Interviewer: The chemical problem here is to cover an exposed, partly hydrophobic surface while satisfying the backbone groups and charged side chains around it. The target is a HicB-like antitoxin domain-containing protein from a toxin-antitoxin system.

Target sequence: MLYPVYIHPGDNKHAHGVTFPDFPGCFSAADSWEELPAKIQEAVELYFEGETMEIPPPTPLEELVQRPEFEGGVWMMVDIDFSRVRPKAVRINISLPEALVRRIDEYAKAHQMSRSGFLAKVAEEAMRKKHN

Starting minibinder, 66 residues: DNVVFYFNAETGELRVEDDPDDPDPRAPHVDAYRDDDGTIHMRIGPIEPVDLARARRIFERLFRRR

This is the structural model for those sequences.
Amino acid sequence: MLYPVYIHPGDNKHAHGVTFPDFPGCFSAADSWEELPAKIQEAVELYFEGETMEIPPPTPLEELVQRPEFEGGVWMMVDIDFSRVRPKAVRINISLPEALVRRIDEYAKAHQMSRSGFLAKVAEEAMRKKHN
Amino acid sequence: DNVVFYFNAETGELRVEDDPDDPDPRAPHVDAYRDDDGTIHMRIGPIEPVDLARARRIFERLFRRR
Repeated sequence: MLYPVYIHPGDNKHAHGVTFPDFPGCFSAADSWEELPAKIQEAVELYFEGETMEIPPPTPLEELVQRPEFEGGVWMMVDIDFSRVRPKAVRINISLPEALVRRIDEYAKAHQMSRSGFLAKVAEEAMRKKHN
Repeated sequence: DNVVFYFNAETGELRVEDDPDDPDPRAPHVDAYRDDDGTIHMRIGPIEPVDLARARRIFERLFRRR
């Protein structure tokens, strides 16, 4: 999936830095332009490793280029593969008590997550028996 | 907040401190260089306090492994 990233070009003394507008607290860097795609992919995988939050959608590049806080660097559109940390969702049909579904939806909305996101999170937590 | 990661490759020691001298903490930045002592300096910001533990984990996994 294509995401905009902001590159802070380096030189022979400074690495090329990467800012992720859509992933607060994520960052990367590489000593060469050739290494950047791999370092970007690895950083995003680490950012989402063990997390249950939904992956933010990409902010349109047209909007980002107008932001004055981004100065002196270069925008790139990067194809990021989330399959290792967010396996492709499979559509399933389930039946649950209506009152339970209503409570799930209220909780999920209060915590800014989807119904399926909540169900996936609690299922993973329940299957985690002991912290190893 | 703006932070600095100091990594000494000889000892494996990693320290994280607030960046003392960034006049615009709202401007996104990521910069890294090696000083004369061989210590890696990585300046990153802005990072919210809630995100700092994850940022430290990313640094350790991404840059300590070579």

How do they meet?

Designer: The binder's third strand lies along target H14 to T19, its fourth strand touches target F27, and its helix reaches from there to target L46 and Y47. All structures and binding outcomes here are predictions, with no measurements behind them. Each candidate is compared with the parent, the best design so far.

Interviewer: The first candidate changes the binder with I58L and R66N. What happens?

Designer: Helix residue I58 rests on target C26, F27, L46 and Y47, while R66, in the tail, has no lasting contact. The predicted effect is positive, and this becomes the parent. L58 adds target A43, and binder V30, D51 and A55 gain contacts, although R54 and R61 lose salt bridges. N66 stays unengaged. Leucine's shape may suit this hydrophobic patch better, but neither change is isolated.

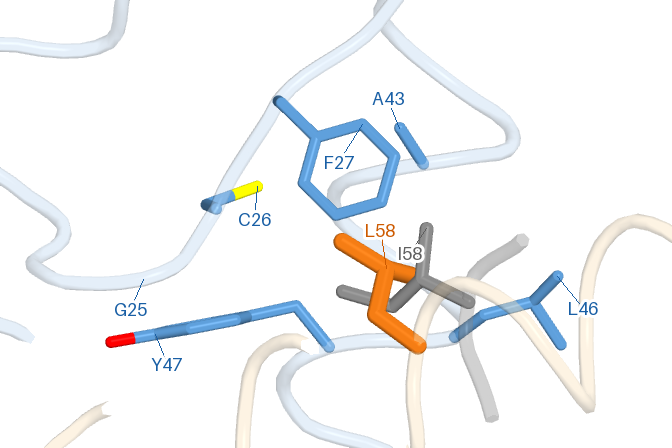
I58L beside target C26, F27, A43, L46 and Y47, with the old side chain gray, the new one orange and target residues blue. Throughout, dashed lines are the polar contacts of just the one model drawn; the text counts only contacts that most of the models share.

Interviewer: What about Y33L, on the third strand?

Designer: Y33 lies against target K13 and H14. Replacing it is expected to reduce affinity. Leucine keeps only H14, and binder D31 loses its hydrogen bond to that histidine. The broad ring may help hold this loop's contacts together.

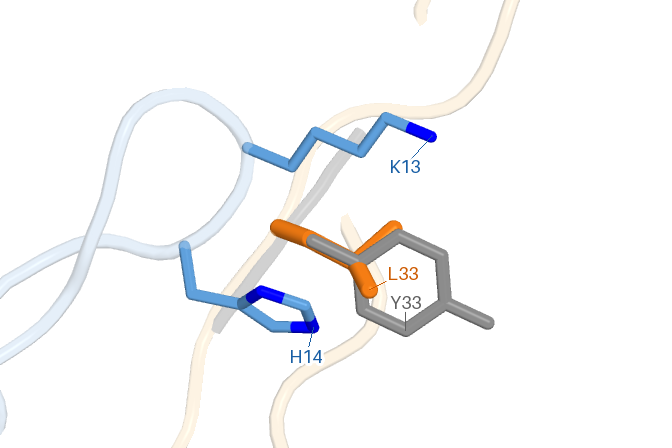
Y33L with target K13 and H14.

Interviewer: And L58M, back in the helix?

Designer: L58 sits among target C26, F27, A43, L46 and Y47. The modelled interaction gets weaker. Methionine misses L46, and binder R61 trades a backbone hydrogen bond to target E49 for a salt bridge. An unbranched chain probably fills the patch less snugly.

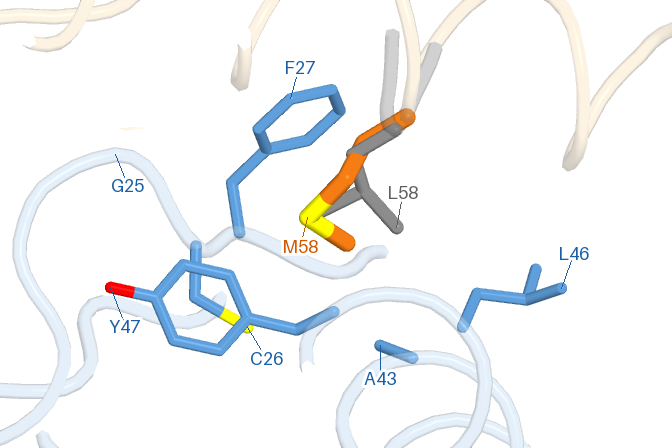
L58M among target C26, F27, A43, L46 and Y47.

Interviewer: How does A32V fare?

Designer: A32, on the third strand, makes a backbone-to-backbone hydrogen bond with target A15. This change is expected to enhance affinity, so it joins L58 and N66 in the parent. Valine keeps the bond and reaches target A29. It likely buries more nonpolar surface, and its beta-branched shape suits a strand.

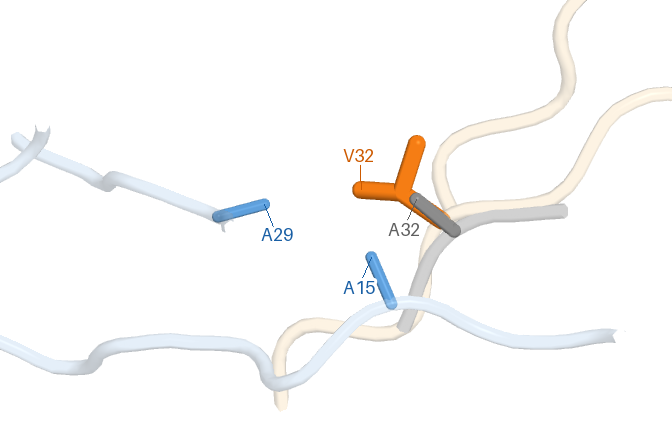
A32V with target A15 and A29.

Interviewer: What does I44M do on the fourth strand?

Designer: I44 touches target F27. The predicted effect is negative. Methionine touches the same ring, so the contacts offer no explanation; its extra flexibility may be a cost.

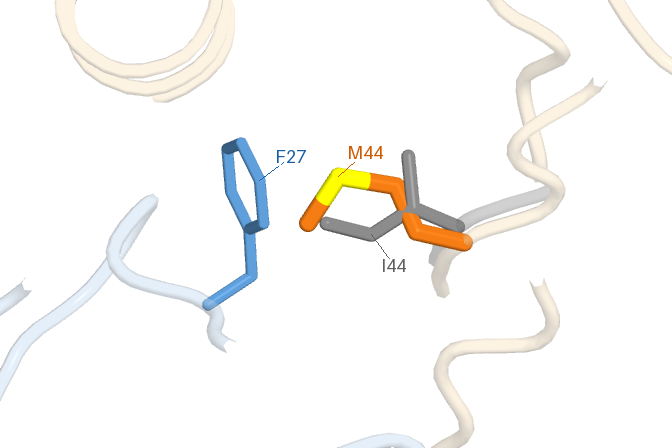
I44M beside target F27.

Interviewer: R57M removes a charge from the helix. With what result?

Designer: R57 forms a salt bridge with target E51 and a hydrogen bond to the backbone of target E49. The modelled interaction is about unchanged, and the parent stays. M57 finds no stable partner, but binder R54 picks up target E51 and bonds to the Y47 backbone, perhaps compensating.

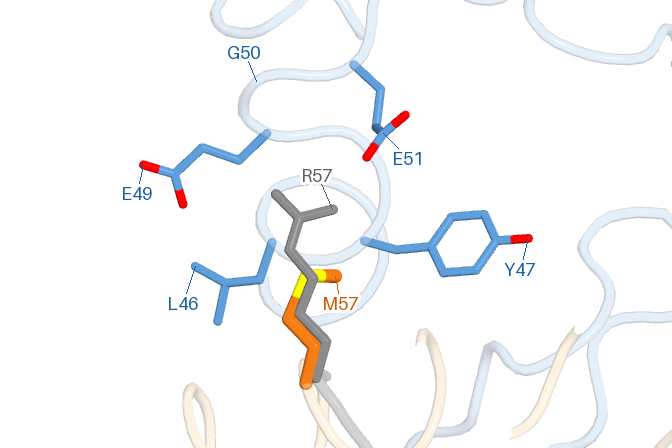
R57M near target Y47, E49 and E51.

Interviewer: Suppose Y33W and R61P come together?

Designer: In this parent, Y33 touches target H14. R61, in the helix, lies on target L46 and bonds to the backbones of L46 and E49. The pair is expected to reduce affinity greatly. W33 reaches both K13 and H14, but P61 keeps only the L46 contact, without the hydrogen bonds, and binder L58 loses target A43. Proline can distort a helix, making it a plausible cause, though the tryptophan may contribute.

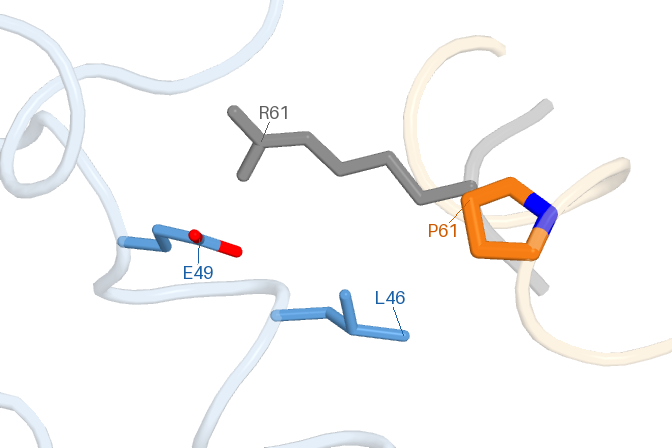
R61P with target L46 and E49.

Interviewer: And D31S combined with I44M?

Designer: D31, on the third strand, hydrogen-bonds to target H14, and I44 meets target F27. The modelled interaction weakens. Serine only grazes H14, while methionine stays on F27. Since I44M is unfavorable alone, the lost hydrogen bond's share is unclear.

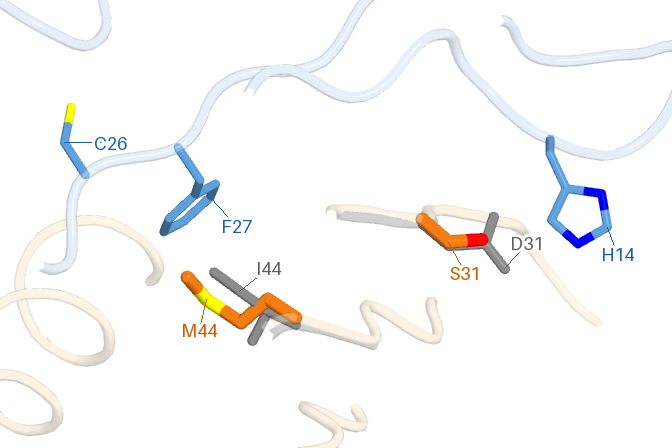
I44M and D31S with target H14, C26 and F27.

Interviewer: What follows from V30A?

Designer: V30 points from the third strand toward target G17, V18 and F27. The predicted effect is negative. Alanine retains only G17, and although binder P28 gains a backbone hydrogen bond to target H8, the shorter side chain probably leaves a hydrophobic gap.

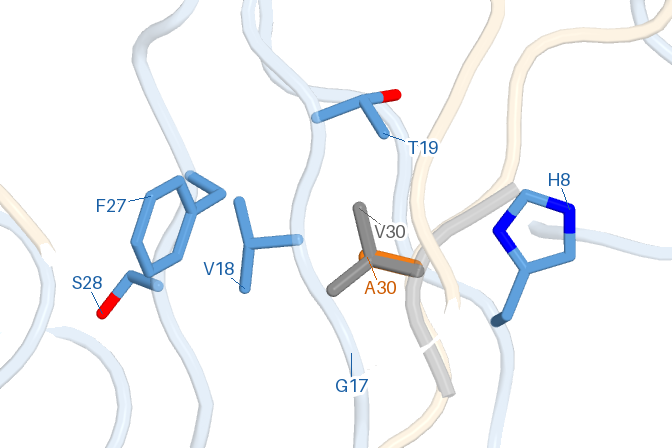
V30A near target G17, V18 and F27.

Interviewer: Its neighbor changes with H29Y. How does that go?

Designer: H29 just brushes target H8 and T19. Tyrosine is expected to reduce affinity. It settles against H8 more fully, so the contacts do not account for the decline.

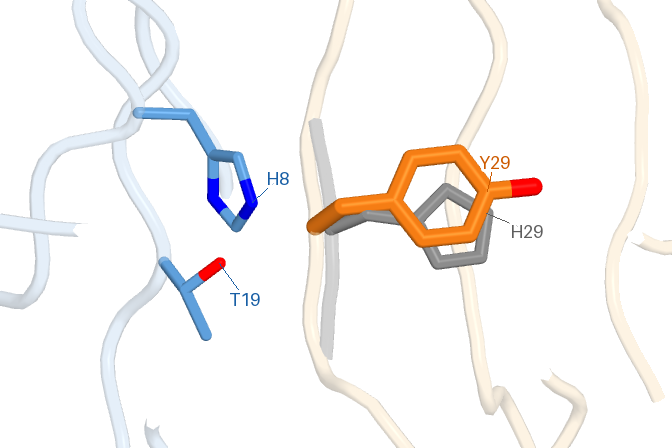
H29Y with target H8 and T19.

Interviewer: What about V32S with A55L?

Designer: V32 bonds to target A15 and touches target A29, while A55, in the helix, sits against target G25. The modelled interaction gets much weaker. Serine keeps the backbone bond but loses A29, leucine adds target F27, and binder D31 lets go of target H14. Lost nonpolar contact at 32 and crowding at 55 are both possible causes.

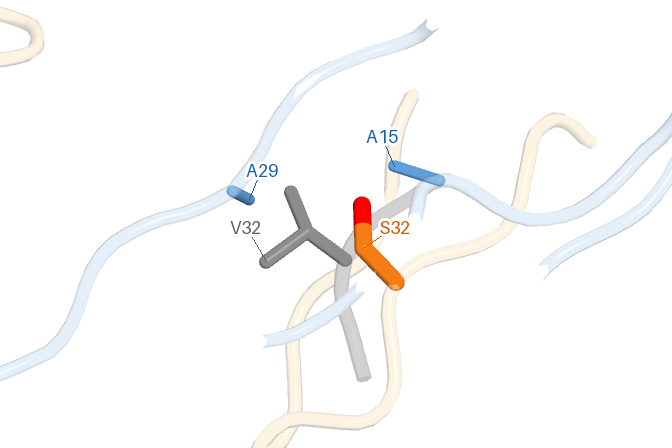
V32S with target A15 and A29.

Interviewer: How does M42F turn out?

Designer: M42, on the fourth strand, leans on target F27. The predicted effect is negative. Phenylalanine still meets F27, while binder D31 loses some contact with target H14. A rigid ring may fit less easily here, though the contacts say little about why.

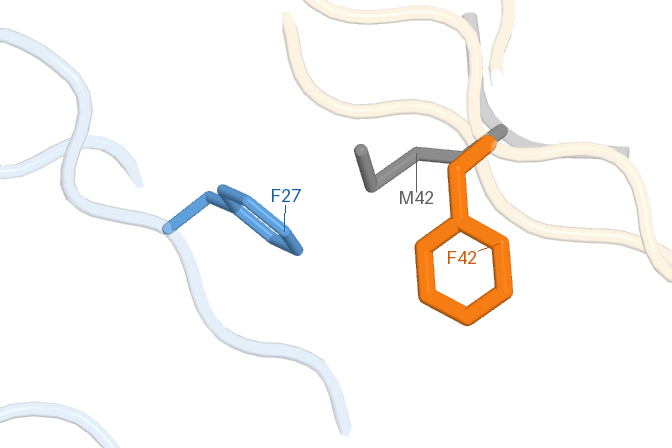
M42F beside target F27.

Interviewer: Take A55R and F59A, both in the helix.

Designer: A55 touches target G25, and F59 touches target F27. Together the changes are expected to reduce affinity sharply. R55 extends to F27, and A59 still contacts it, so no partner disappears. Removing a large ring could leave a cavity, and arginine could put bulk and charge on a nonpolar surface; these effects cannot be separated.

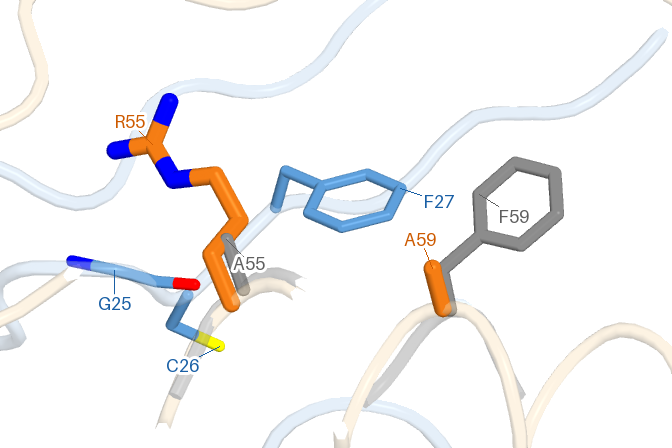
A55R and F59A with target G25, C26 and F27.

Interviewer: And Y33D with R57Q?

Designer: Y33 rests on target H14, and R57 engages target E49 and E51. The predicted effect is strongly negative. D33 hydrogen-bonds to H14, but binder D31 loses that histidine entirely, and Q57 holds nothing consistently. Because R57M is tolerated and Y33L is not, suspicion falls on position 33, though this candidate cannot settle it.

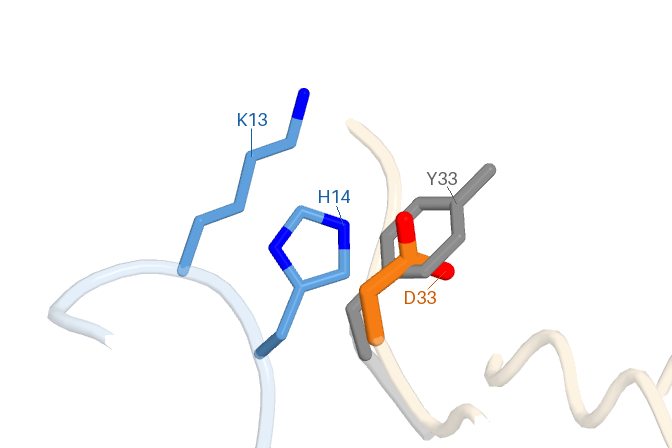
Y33D with target K13 and H14.

Interviewer: What happens with R57Y and L62A?

Designer: R57 makes those same polar links, while L62, near the helix end, contacts target F27, E42, A43 and L46. The modelled interaction becomes far weaker. Y57 only skims L46 and E49, A62 has no persistent contact, and binder L58 loses target A43. Removing leucine probably uncovers part of the hydrophobic patch, although the tyrosine's role is unresolved.

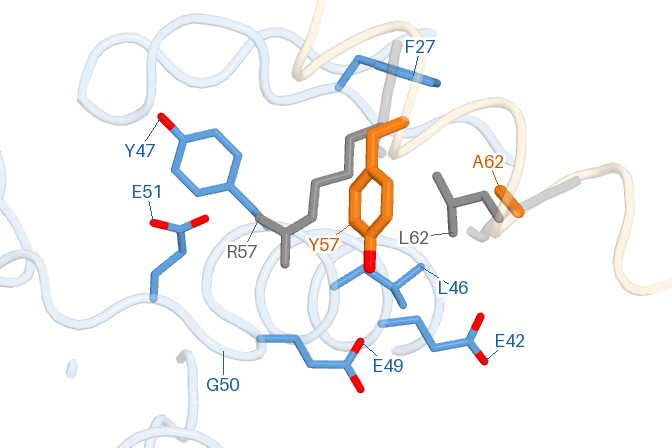
R57Y and L62A near target F27, E42, L46, E49 and E51.

Interviewer: And V30Q together with L58W?

Designer: V30 covers target G17, V18 and F27, and L58 spans target C26, F27, A43, L46 and Y47. The pair is expected to reduce affinity severely. No reliable bound arrangement emerges, so new contacts cannot be described. A buried polar amide or an oversized ring could each disrupt the fit.

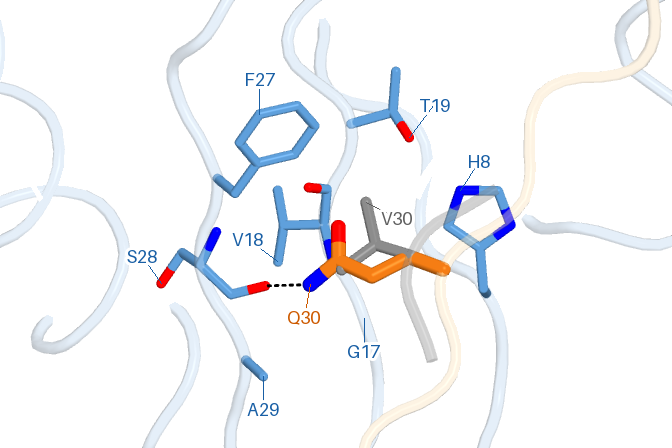
V30Q near target G17, V18 and F27.

Interviewer: Which design comes out best overall?

Designer: The one carrying A32V, I58L and R66N. Its modelled interaction is much stronger than the starting design's, and its interface is predicted with confidence.

Final sequence: DNVVFYFNAETGELRVEDDPDDPDPRAPHVDVYRDDDGTIHMRIGPIEPVDLARARRLFERLFRRN

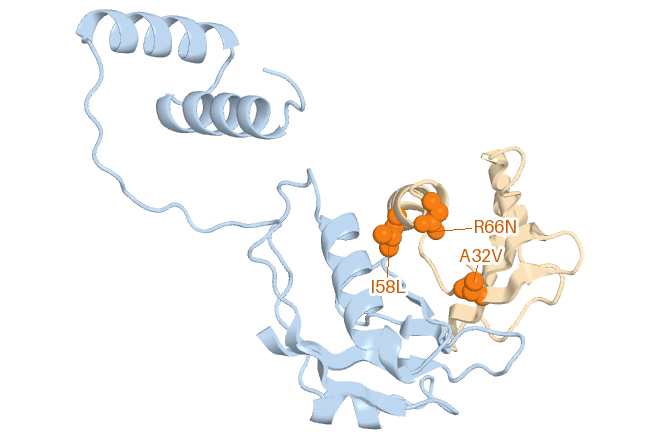
The whole final complex, with the target pale blue, the binder pale orange and side chains that differ from the start as orange spheres.

Interviewer: So what does this target want from a binder?

Designer: The predictions favor a close-fitting hydrophobic cover around target F27, supplied by binder V30, M42, I44, L58, F59 and L62, with the two leucines extending to target A43 and L46. Shape matters: branched side chains beat methionine at 44 and 58, yet methionine beats phenylalanine at 42.

Along the third strand, they favor valine at 30 and 32, the backbone bond to target A15, and D31 and Y33 against target H14. At the helix's polar edge, R61 bonds to the target backbone, whereas R57's salt bridge appears dispensable.

They argue against alanine at 30, leucine at 33 and tyrosine at 29. Less certainly, since these come from paired changes, they also disfavor proline in the helix, bulk at 55 or 58, polar residues at 30 or 32, and shrinking 59 or 62.